An arginine on a helix of the putative arsenate reductase from Neisseria gonorrhoeae is the most distinctive residue of this binding site. Aspartates lie a turn away on either side of it, and leucines and prolines offer nonpolar surface nearby. The binder is an antibody Fv.

Target: MSEIKIFHNPRCSKSRAAVSLLEERGIAAEAVKYLDTPPDLSELKDIFNKLGLESARGMMRVKDDLYKELGLDNPDLDNDALLRAIADHPALLERPIVLGKR

Starting antibody: VH: EVQLVQSGAEVKKPGASVKVSCKASGYTFTYYIMHWVRQAPGQGLEWIGYIQLYEDIRTYARKFQGRVTMTADTSTSTVYMELSSLRSEDTAVYYCARRSSIVASGLAYWGQGTLVTVSS VL: DVQVTQSPSSLSASVGDRVTITCRSSQSLLLSSNRNYLSWYLHKPGKAPQLLIYEASNRASGVPDRFSGSGSGTDFTLTISSLQPEDFATYYCQQDLSSPYTFGQGTKVEIK

Predicted complex (target, then binder):
């Protein structure tokens, strides 16, 4: 049985719509409420690798006020620093994220 | 200057609860996670959990799940840790602590500690 | 959970000695940019813990240069190059890669 993992914020309408769509089609999915059970640094590294990103900014809400307020647009920050910022501030995580073949 | 000032020592009976406060100053309170760590007499340091203030998120070590509650009051820049159903083995010094920066590892700033004594 | 184990549990040394404490992690603490998520602390009775080393090898602000950290992956070392009377304390390692952020059991350093 294939598992589909969705990183879900229940306060976000796009995230709710993705979960509702999967439920309407009868597809079993593990809904991860990342604001309630946020991914740790180890899990974020795994997501980063699976997405095939060159920069952790590709999985971040870079237009969010929090991103700017924390100074994360500094180009000298490496991917590990950005992943730590996401671990500490899951709202920075671009959502929803749907991972297949789990 | 970052400062973390904790509430005073407490003496409690088994089965009671205790609520320890940690008042923060010298930085933007909501941008930083607050950790809690304890040390029982003759024991090592033990991580209890943290509260992430911006999104109101909590993570607790499994040992404390169901007995610990962390809260915050942003108007007073104060974090609280409440431990319920106290046992004698909960006698410890409790510390609040914060990282040096948003991205750095390590707990650089510590409160002075709060002794909680649980005795019959 | 990631476990970190220190060795030795205690030691006695004289002022001026070189002291070495090891910390071993049950899982690698190395992440993709060559950062190791291990920190070292000093703890004296009646005082709050003090951060000595972060990310395995970086000395925290105000920490004397006789303290150094080394190692990568699963094996880490704290070195005090010339022990001073104020270095009597218990030393702890901690990992912060994966929650819960576990501490080692501690190493008590006693000054002869």
């Amino acid at each position: 049985m294939s598992e589909i993992k969705i990183f879900h914020n229940p306060r976000c309408s796009k995230s709710r719509a993705a979960v509702s769509l999967l439920e309407e089609r009868g597809i079993a999915a593990e809904a991860v409420k990342y604001l309630d059970t946020p991914p740790d640094l180890s899990e974020l590294k795994d997501i980063f690798n699976k997405l095939g990103l060159e920069s952790a900014r590709g999985m971040m809400r870079v237009k969010d006020d929090l991103y700017k307020e924390l100074g994360l647009d500094n180009p000298d920050l490496d991917n590990d620093a950005l992943l730590r910022a996401i671990a500490d501030h899951p709202a920075l995580l671009e959502r929803p994220i749907v991972l297949g073949k789990r | 200057e970052v400062q973390l000032v904790q509430s005073g020592a407490e003496v409690k009976k088994p089965g009671a609860s205790v609520k320890v406060s940690c008042k923060a100053s010298g930085y933007t309170f909501t941008y930083y996670i607050m950790h809690w760590v304890r040390q029982a007499p003759g024991q090592g340091l033990e991580w209890i959990g943290y509260i992430q203030l911006y999104e109101d998120i909590r993570t607790y070590a499994r040992k404390f799940q169901g007995r610990v509650t962390m809260t915050a009051d942003t108007s007073t820049s104060t974090v609280y840790m409440e431990l319920s159903s106290l046992r004698s083995e909960d006698t410890a010094v409790y510390y609040c602590a914060r990282r040096s920066s948003i991205v750095a590892s390590g707990l650089a700033y510590w409160g002075q500690g709060t002794l909680v004594t649980v005795s019959s | 959970d990631v476990q970190v184990t220190q060795s030795p549990s205690s030691l006695s040394a004289s002022v001026g000695d070189r002291v070495t404490i090891t910390c071993r992690s049950s899982q690698s603490l190395l992440l993709s940019s060559n950062r190791n998520y291990l920190s070292w602390y000093l703890h004296k009775p009646g005082k709050a813990p003090q951060l000595l080393i972060y990310e395995a090898s970086n000395r925290a602000s105000g920490v004397p240069d006789r303290f150094s950290g080394s190692g990568s992956g699963t094996d880490f070392t704290l070195t005090i190059s010339s022990l001073q009377p104020e270095d009597f304390a218990t030393y702890y390692c901690q990992q912060d890669l994966s929650s819960p952020y576990t501490f080692g059991q501690g190493t008590k350093v006693e000054i002869k």

Antibody residues are marked HC (heavy chain) or LC (light chain), and unmarked residues belong to the target. Numbering runs sequentially along each chain. All structures and binding outcomes here come from computer prediction, not from measurement. Each design adds a mutation to the template, the best design so far.

## Design 1: HC Tyr31Gly

Removing this CDR-H1 side chain gives a predicted loss. The tyrosine rests against Glu69 and Leu70, hydrogen-bonds to Glu69, and bonds to His89 through its backbone. The glycine variant cannot be placed reliably, so its contacts are unknown, but the missing ring and a more flexible loop are plausible causes.

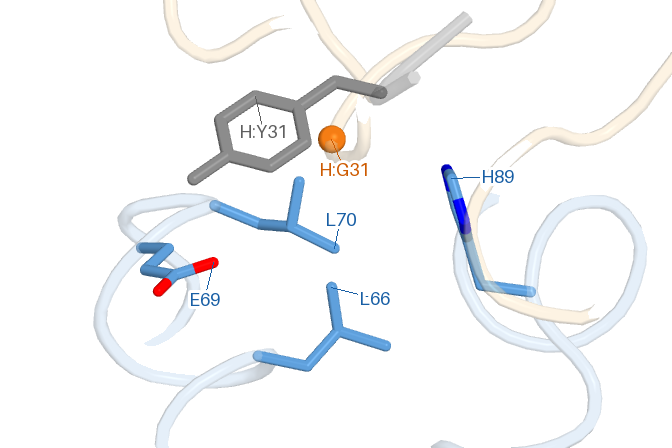
HC Tyr31Gly near Glu69, Leu70 and His89, with the old side chain in gray, the new residue in orange and target residues in blue. Here and below, any dashes link polar atoms that lie close in one sampled model; some don't hold up in repeat predictions, and the text doesn't count them.

## Design 2: LC Leu97Tyr

Tyrosine at this CDR-L3 position is superior by the score. The leucine touches Leu41, whereas the ring lies against Ser42. In CDR-L1, LC Leu31 reaches Leu83 and the LC Arg35 backbone bonds to Asp80, although LC Ser33 stops packing there. The larger residue may help seat both loops. This design becomes the template.

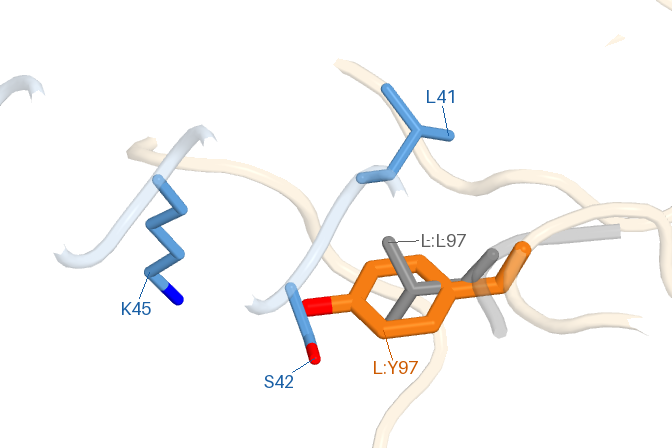
LC Leu97Tyr beside Leu41, Ser42 and Lys45.

## Design 3: HC Tyr31Lys

Lysine in this CDR-H1 position is inferior by the score. It still touches Leu70 and hydrogen-bonds to the Glu69 backbone, but it forms no salt bridge with that glutamate. The tyrosine's packing on Glu69 and backbone bond to His89 disappear. Together with the glycine result, this suggests that the patch prefers a broad ring with a polar tip.

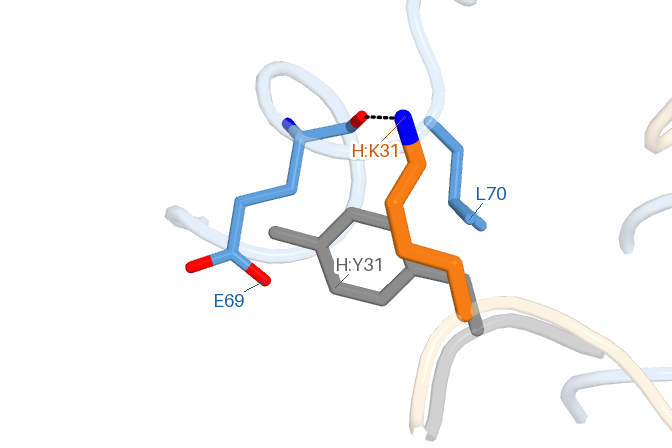
HC Tyr31Lys with Glu69 and Leu70.

## Design 4: HC Ile102Asn

Making this CDR-H3 residue polar brings a predicted loss. Asparagine keeps the isoleucine's contact with Leu70 and adds a hydrogen bond to His89, while HC Glu55 gains a salt bridge to Arg95. However, HC Tyr31 loses its bond to Glu69, and HC Gln52 its bond to the Asp88 backbone. The new polar contacts apparently fail to repay these losses and the cost of stripping water from an amide.

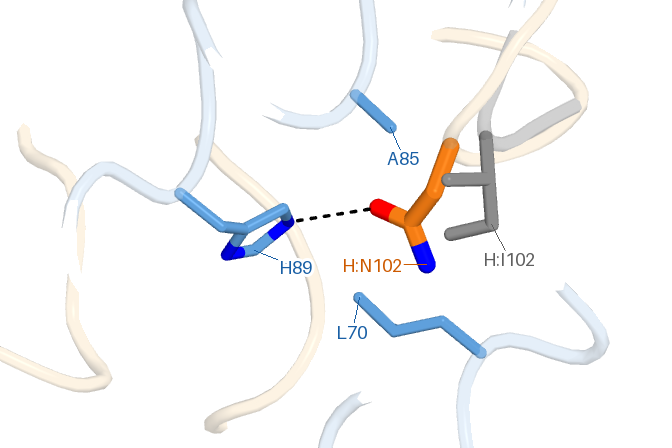
HC Ile102Asn among Leu70, Ala85 and His89.

## Design 5: LC Arg35Tyr

This CDR-L1 mutation is inferior to the template by the score. Arginine forms a salt bridge with Asp78 and a backbone hydrogen bond to Asp80. Tyrosine touches both aspartates and hydrogen-bonds to Asp78, but it carries no charge. Such an acidic patch probably suits a positive partner better than a neutral ring.

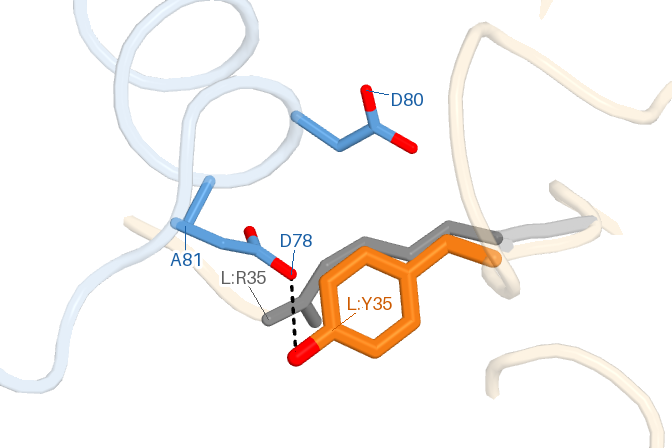
LC Arg35Tyr next to Asp78, Asp80 and Ala81.

## Design 6: LC Ser99Tyr

Enlarging this CDR-L3 residue yields a predicted gain. The serine has no consistent contact with the target, while the tyrosine lies against Asp40 and bonds to it through its own backbone. Nearby, LC Tyr97 adds packing and a backbone-to-backbone bond with Leu41. Filling an unused position seems to help the whole loop engage, and the mutation joins LC Leu97Tyr in the template.

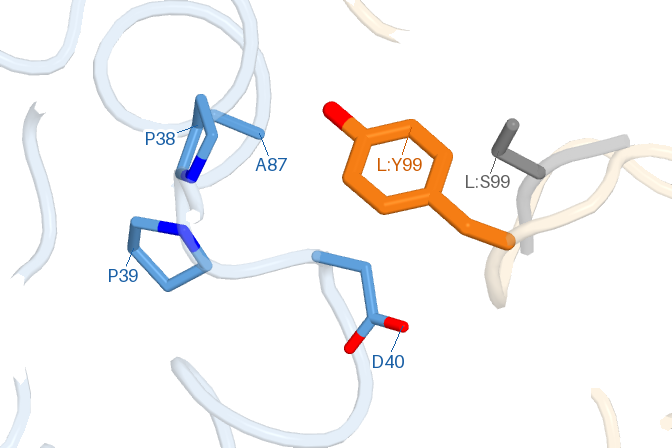
LC Ser99Tyr with Pro38, Pro39, Asp40 and Ala87.

## Design 7: LC Tyr37Glu

Glutamate at this CDR-L1 position leaves the score essentially unchanged. The tyrosine touches Leu41 and hydrogen-bonds to the Asp80 backbone. Glutamate keeps the Leu41 contact and exchanges that bond for packing and a salt bridge with Arg84. The trade appears to be even, so the template keeps its tyrosine.

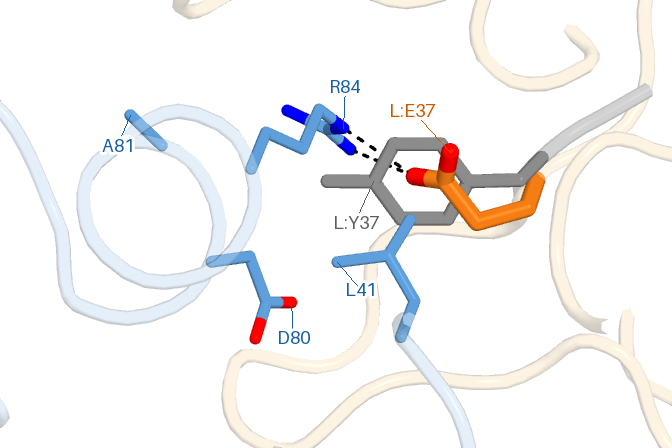
LC Tyr37Glu near Leu41, Asp80 and Arg84.

## Design 8: LC Tyr97Trp

A bigger ring in CDR-L3 produces a large predicted loss. Tryptophan still covers Leu41 and Ser42 and even reaches Lys45, but it lacks the tyrosine's backbone-to-backbone bonds with the first two. LC Leu31 also leaves Leu41, and LC Arg35 and LC Tyr37 lose their bonds to Asp80. Tyrosine may be about the size that fits here, with tryptophan pushing the loops out of register.

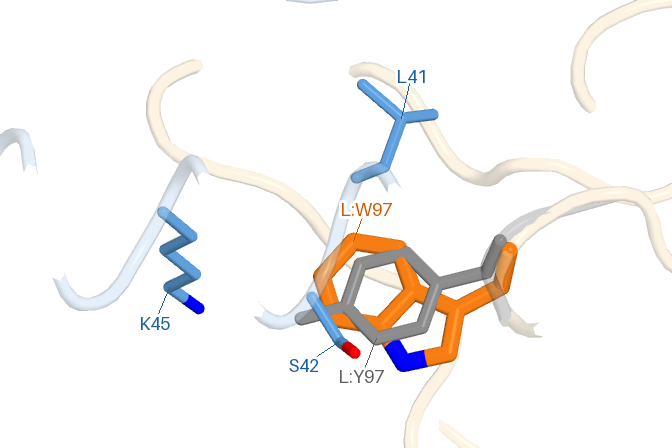
LC Tyr97Trp alongside Leu41, Ser42 and Lys45.

## Design 9: LC Asp96Gln

With this CDR-L3 acid replaced by a neutral amide, the design is far inferior by the score. The aspartate holds Arg84 through a salt bridge and a backbone hydrogen bond. No dependable structure emerges for the glutamine variant, so blaming the lost charge or the added length remains an inference.

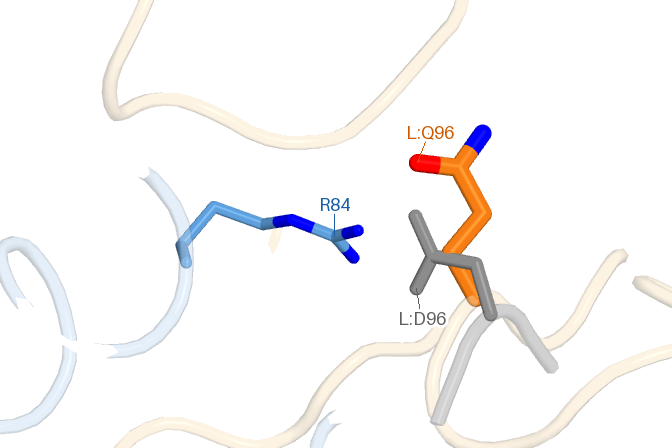
LC Asp96Gln with Arg84.

## Design 10: LC Asp96Ile

Isoleucine at the same position also causes a large predicted loss. It retains the backbone bond and packs against Arg84, but it cannot form the salt bridge. The heavy chain shifts too, with HC Tyr31 losing its Glu69 bond and Leu70 contact. Neither a polar nor a nonpolar substitute serves, which suggests that a short acidic side chain matters here.

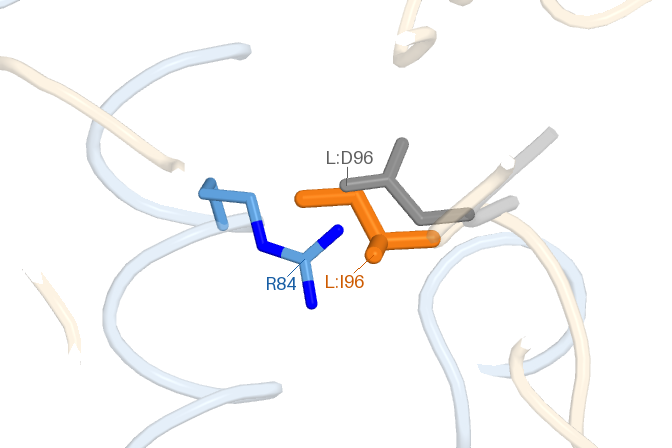
LC Asp96Ile beside Arg84.

## Design 11: LC Ser32His

Histidine in this CDR-L1 position scores about level with the template. Like serine, it touches Phe48 and bonds to Asp80 through its backbone. It adds packing on Lys45 and a hydrogen bond to Asn49, while LC Arg35 loses its backbone bond to Asp80. These changes may cancel, and the serine stays.

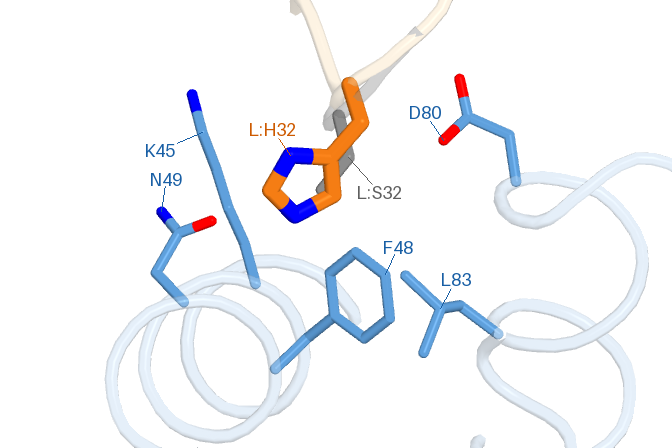
LC Ser32His among Lys45, Phe48, Asn49 and Asp80.

## Design 12: HC Ile102Met

Methionine at this CDR-H3 position results in a predicted loss. Both side chains touch Leu70, so the local contact does not explain the difference. Elsewhere, HC Tyr31 loses its bonds to Glu69 and His89. Since asparagine also disturbs the Glu69 bond, the stiffer, branched isoleucine may help position the neighboring loop.

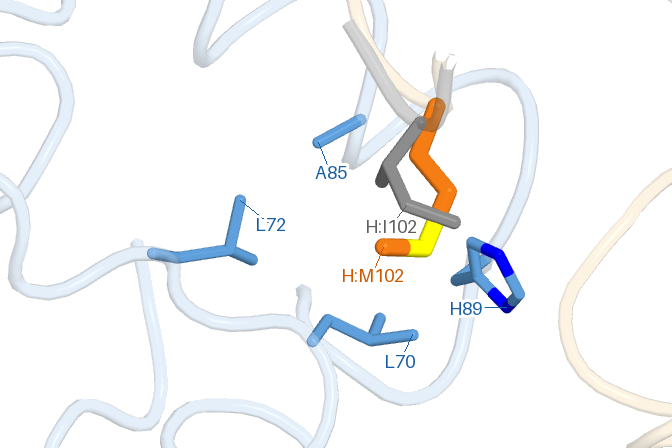
HC Ile102Met near Leu70, Leu72, Ala85 and His89.

## Design 13: HC Arg99Trp

This CDR-H3 mutation makes no appreciable difference to the score. The arginine forms a salt bridge with Asp88 but sits close to the like-charged Arg84. Tryptophan removes that repulsion and hydrogen-bonds to Asp88, yet Arg84 loses its bond to HC Ser105 and its salt bridge to LC Asp96. Relief and loss may balance, which also hints that LC Asp96 offers more than its salt bridge. The template is retained.

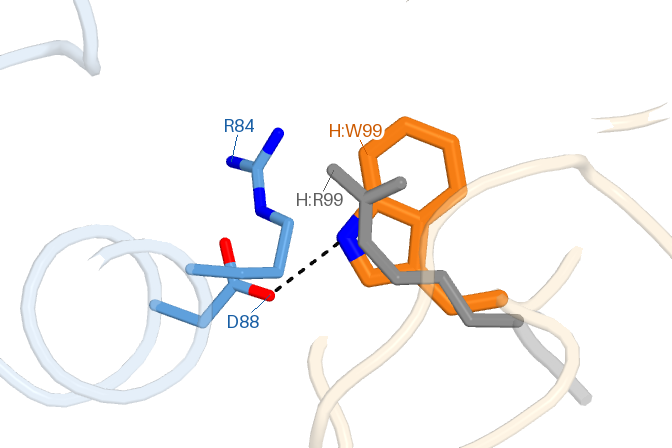
HC Arg99Trp with Arg84 and Asp88.

## Design 14: HC Ile33Thr

A smaller, more polar residue in CDR-H1 gives a predicted gain. Threonine touches Asp88 just as isoleucine does, so the visible changes lie elsewhere. HC Gln52 now packs against Pro38 and Asp88 and bonds to the Ala87 backbone, although HC Ile57 leaves Pro90 and LC Tyr101 loses a bond to Arg84. Less bulk may let HC Gln52 settle closer. The mutation enters the template.

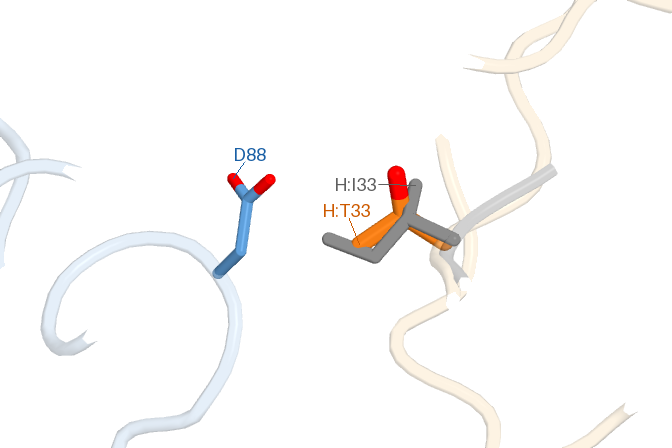
HC Ile33Thr next to Asp88.

## The final design

Design 14 is the best overall. It combines LC Leu97Tyr, LC Ser99Tyr and HC Ile33Thr, for a large predicted gain over the starting antibody.

Final antibody: VH: EVQLVQSGAEVKKPGASVKVSCKASGYTFTYYTMHWVRQAPGQGLEWIGYIQLYEDIRTYARKFQGRVTMTADTSTSTVYMELSSLRSEDTAVYYCARRSSIVASGLAYWGQGTLVTVSS VL: DVQVTQSPSSLSASVGDRVTITCRSSQSLLLSSNRNYLSWYLHKPGKAPQLLIYEASNRASGVPDRFSGSGSGTDFTLTISSLQPEDFATYYCQQDYSYPYTFGQGTKVEIK

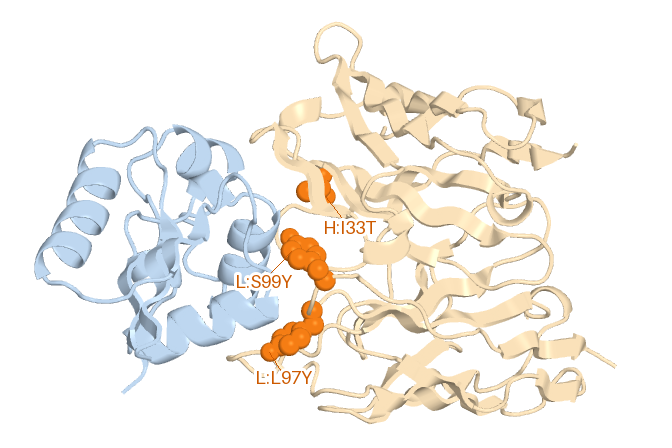
The final complex, with the target in pale blue, the antibody in pale orange and the mutated side chains as orange spheres.

## What this target wants

Around the central arginine, the predictions favor complementary charges: a short acid at LC 96 for Arg84, and arginine at LC 35 for Asp78 and Asp80. Along Asp40, Leu41 and Ser42, they favor tyrosines at LC 97 and LC 99, which combine packing with backbone hydrogen bonds. On the heavy chain, they prefer tyrosine at HC 31 against Glu69 and Leu70, branched nonpolar isoleucine at HC 102 against Leu70, and compact threonine at HC 33 beside Asp88.

LC 32, LC 37 and HC 99 each tolerate the one substitute tried, without benefit. The predictions argue most strongly against neutral replacements at LC 96 and tryptophan at LC 97. They also disfavor removing the ring at HC 31, the charge at LC 35 or the isoleucine at HC 102. Added contacts tend to bring no predicted gain when they displace existing backbone hydrogen bonds.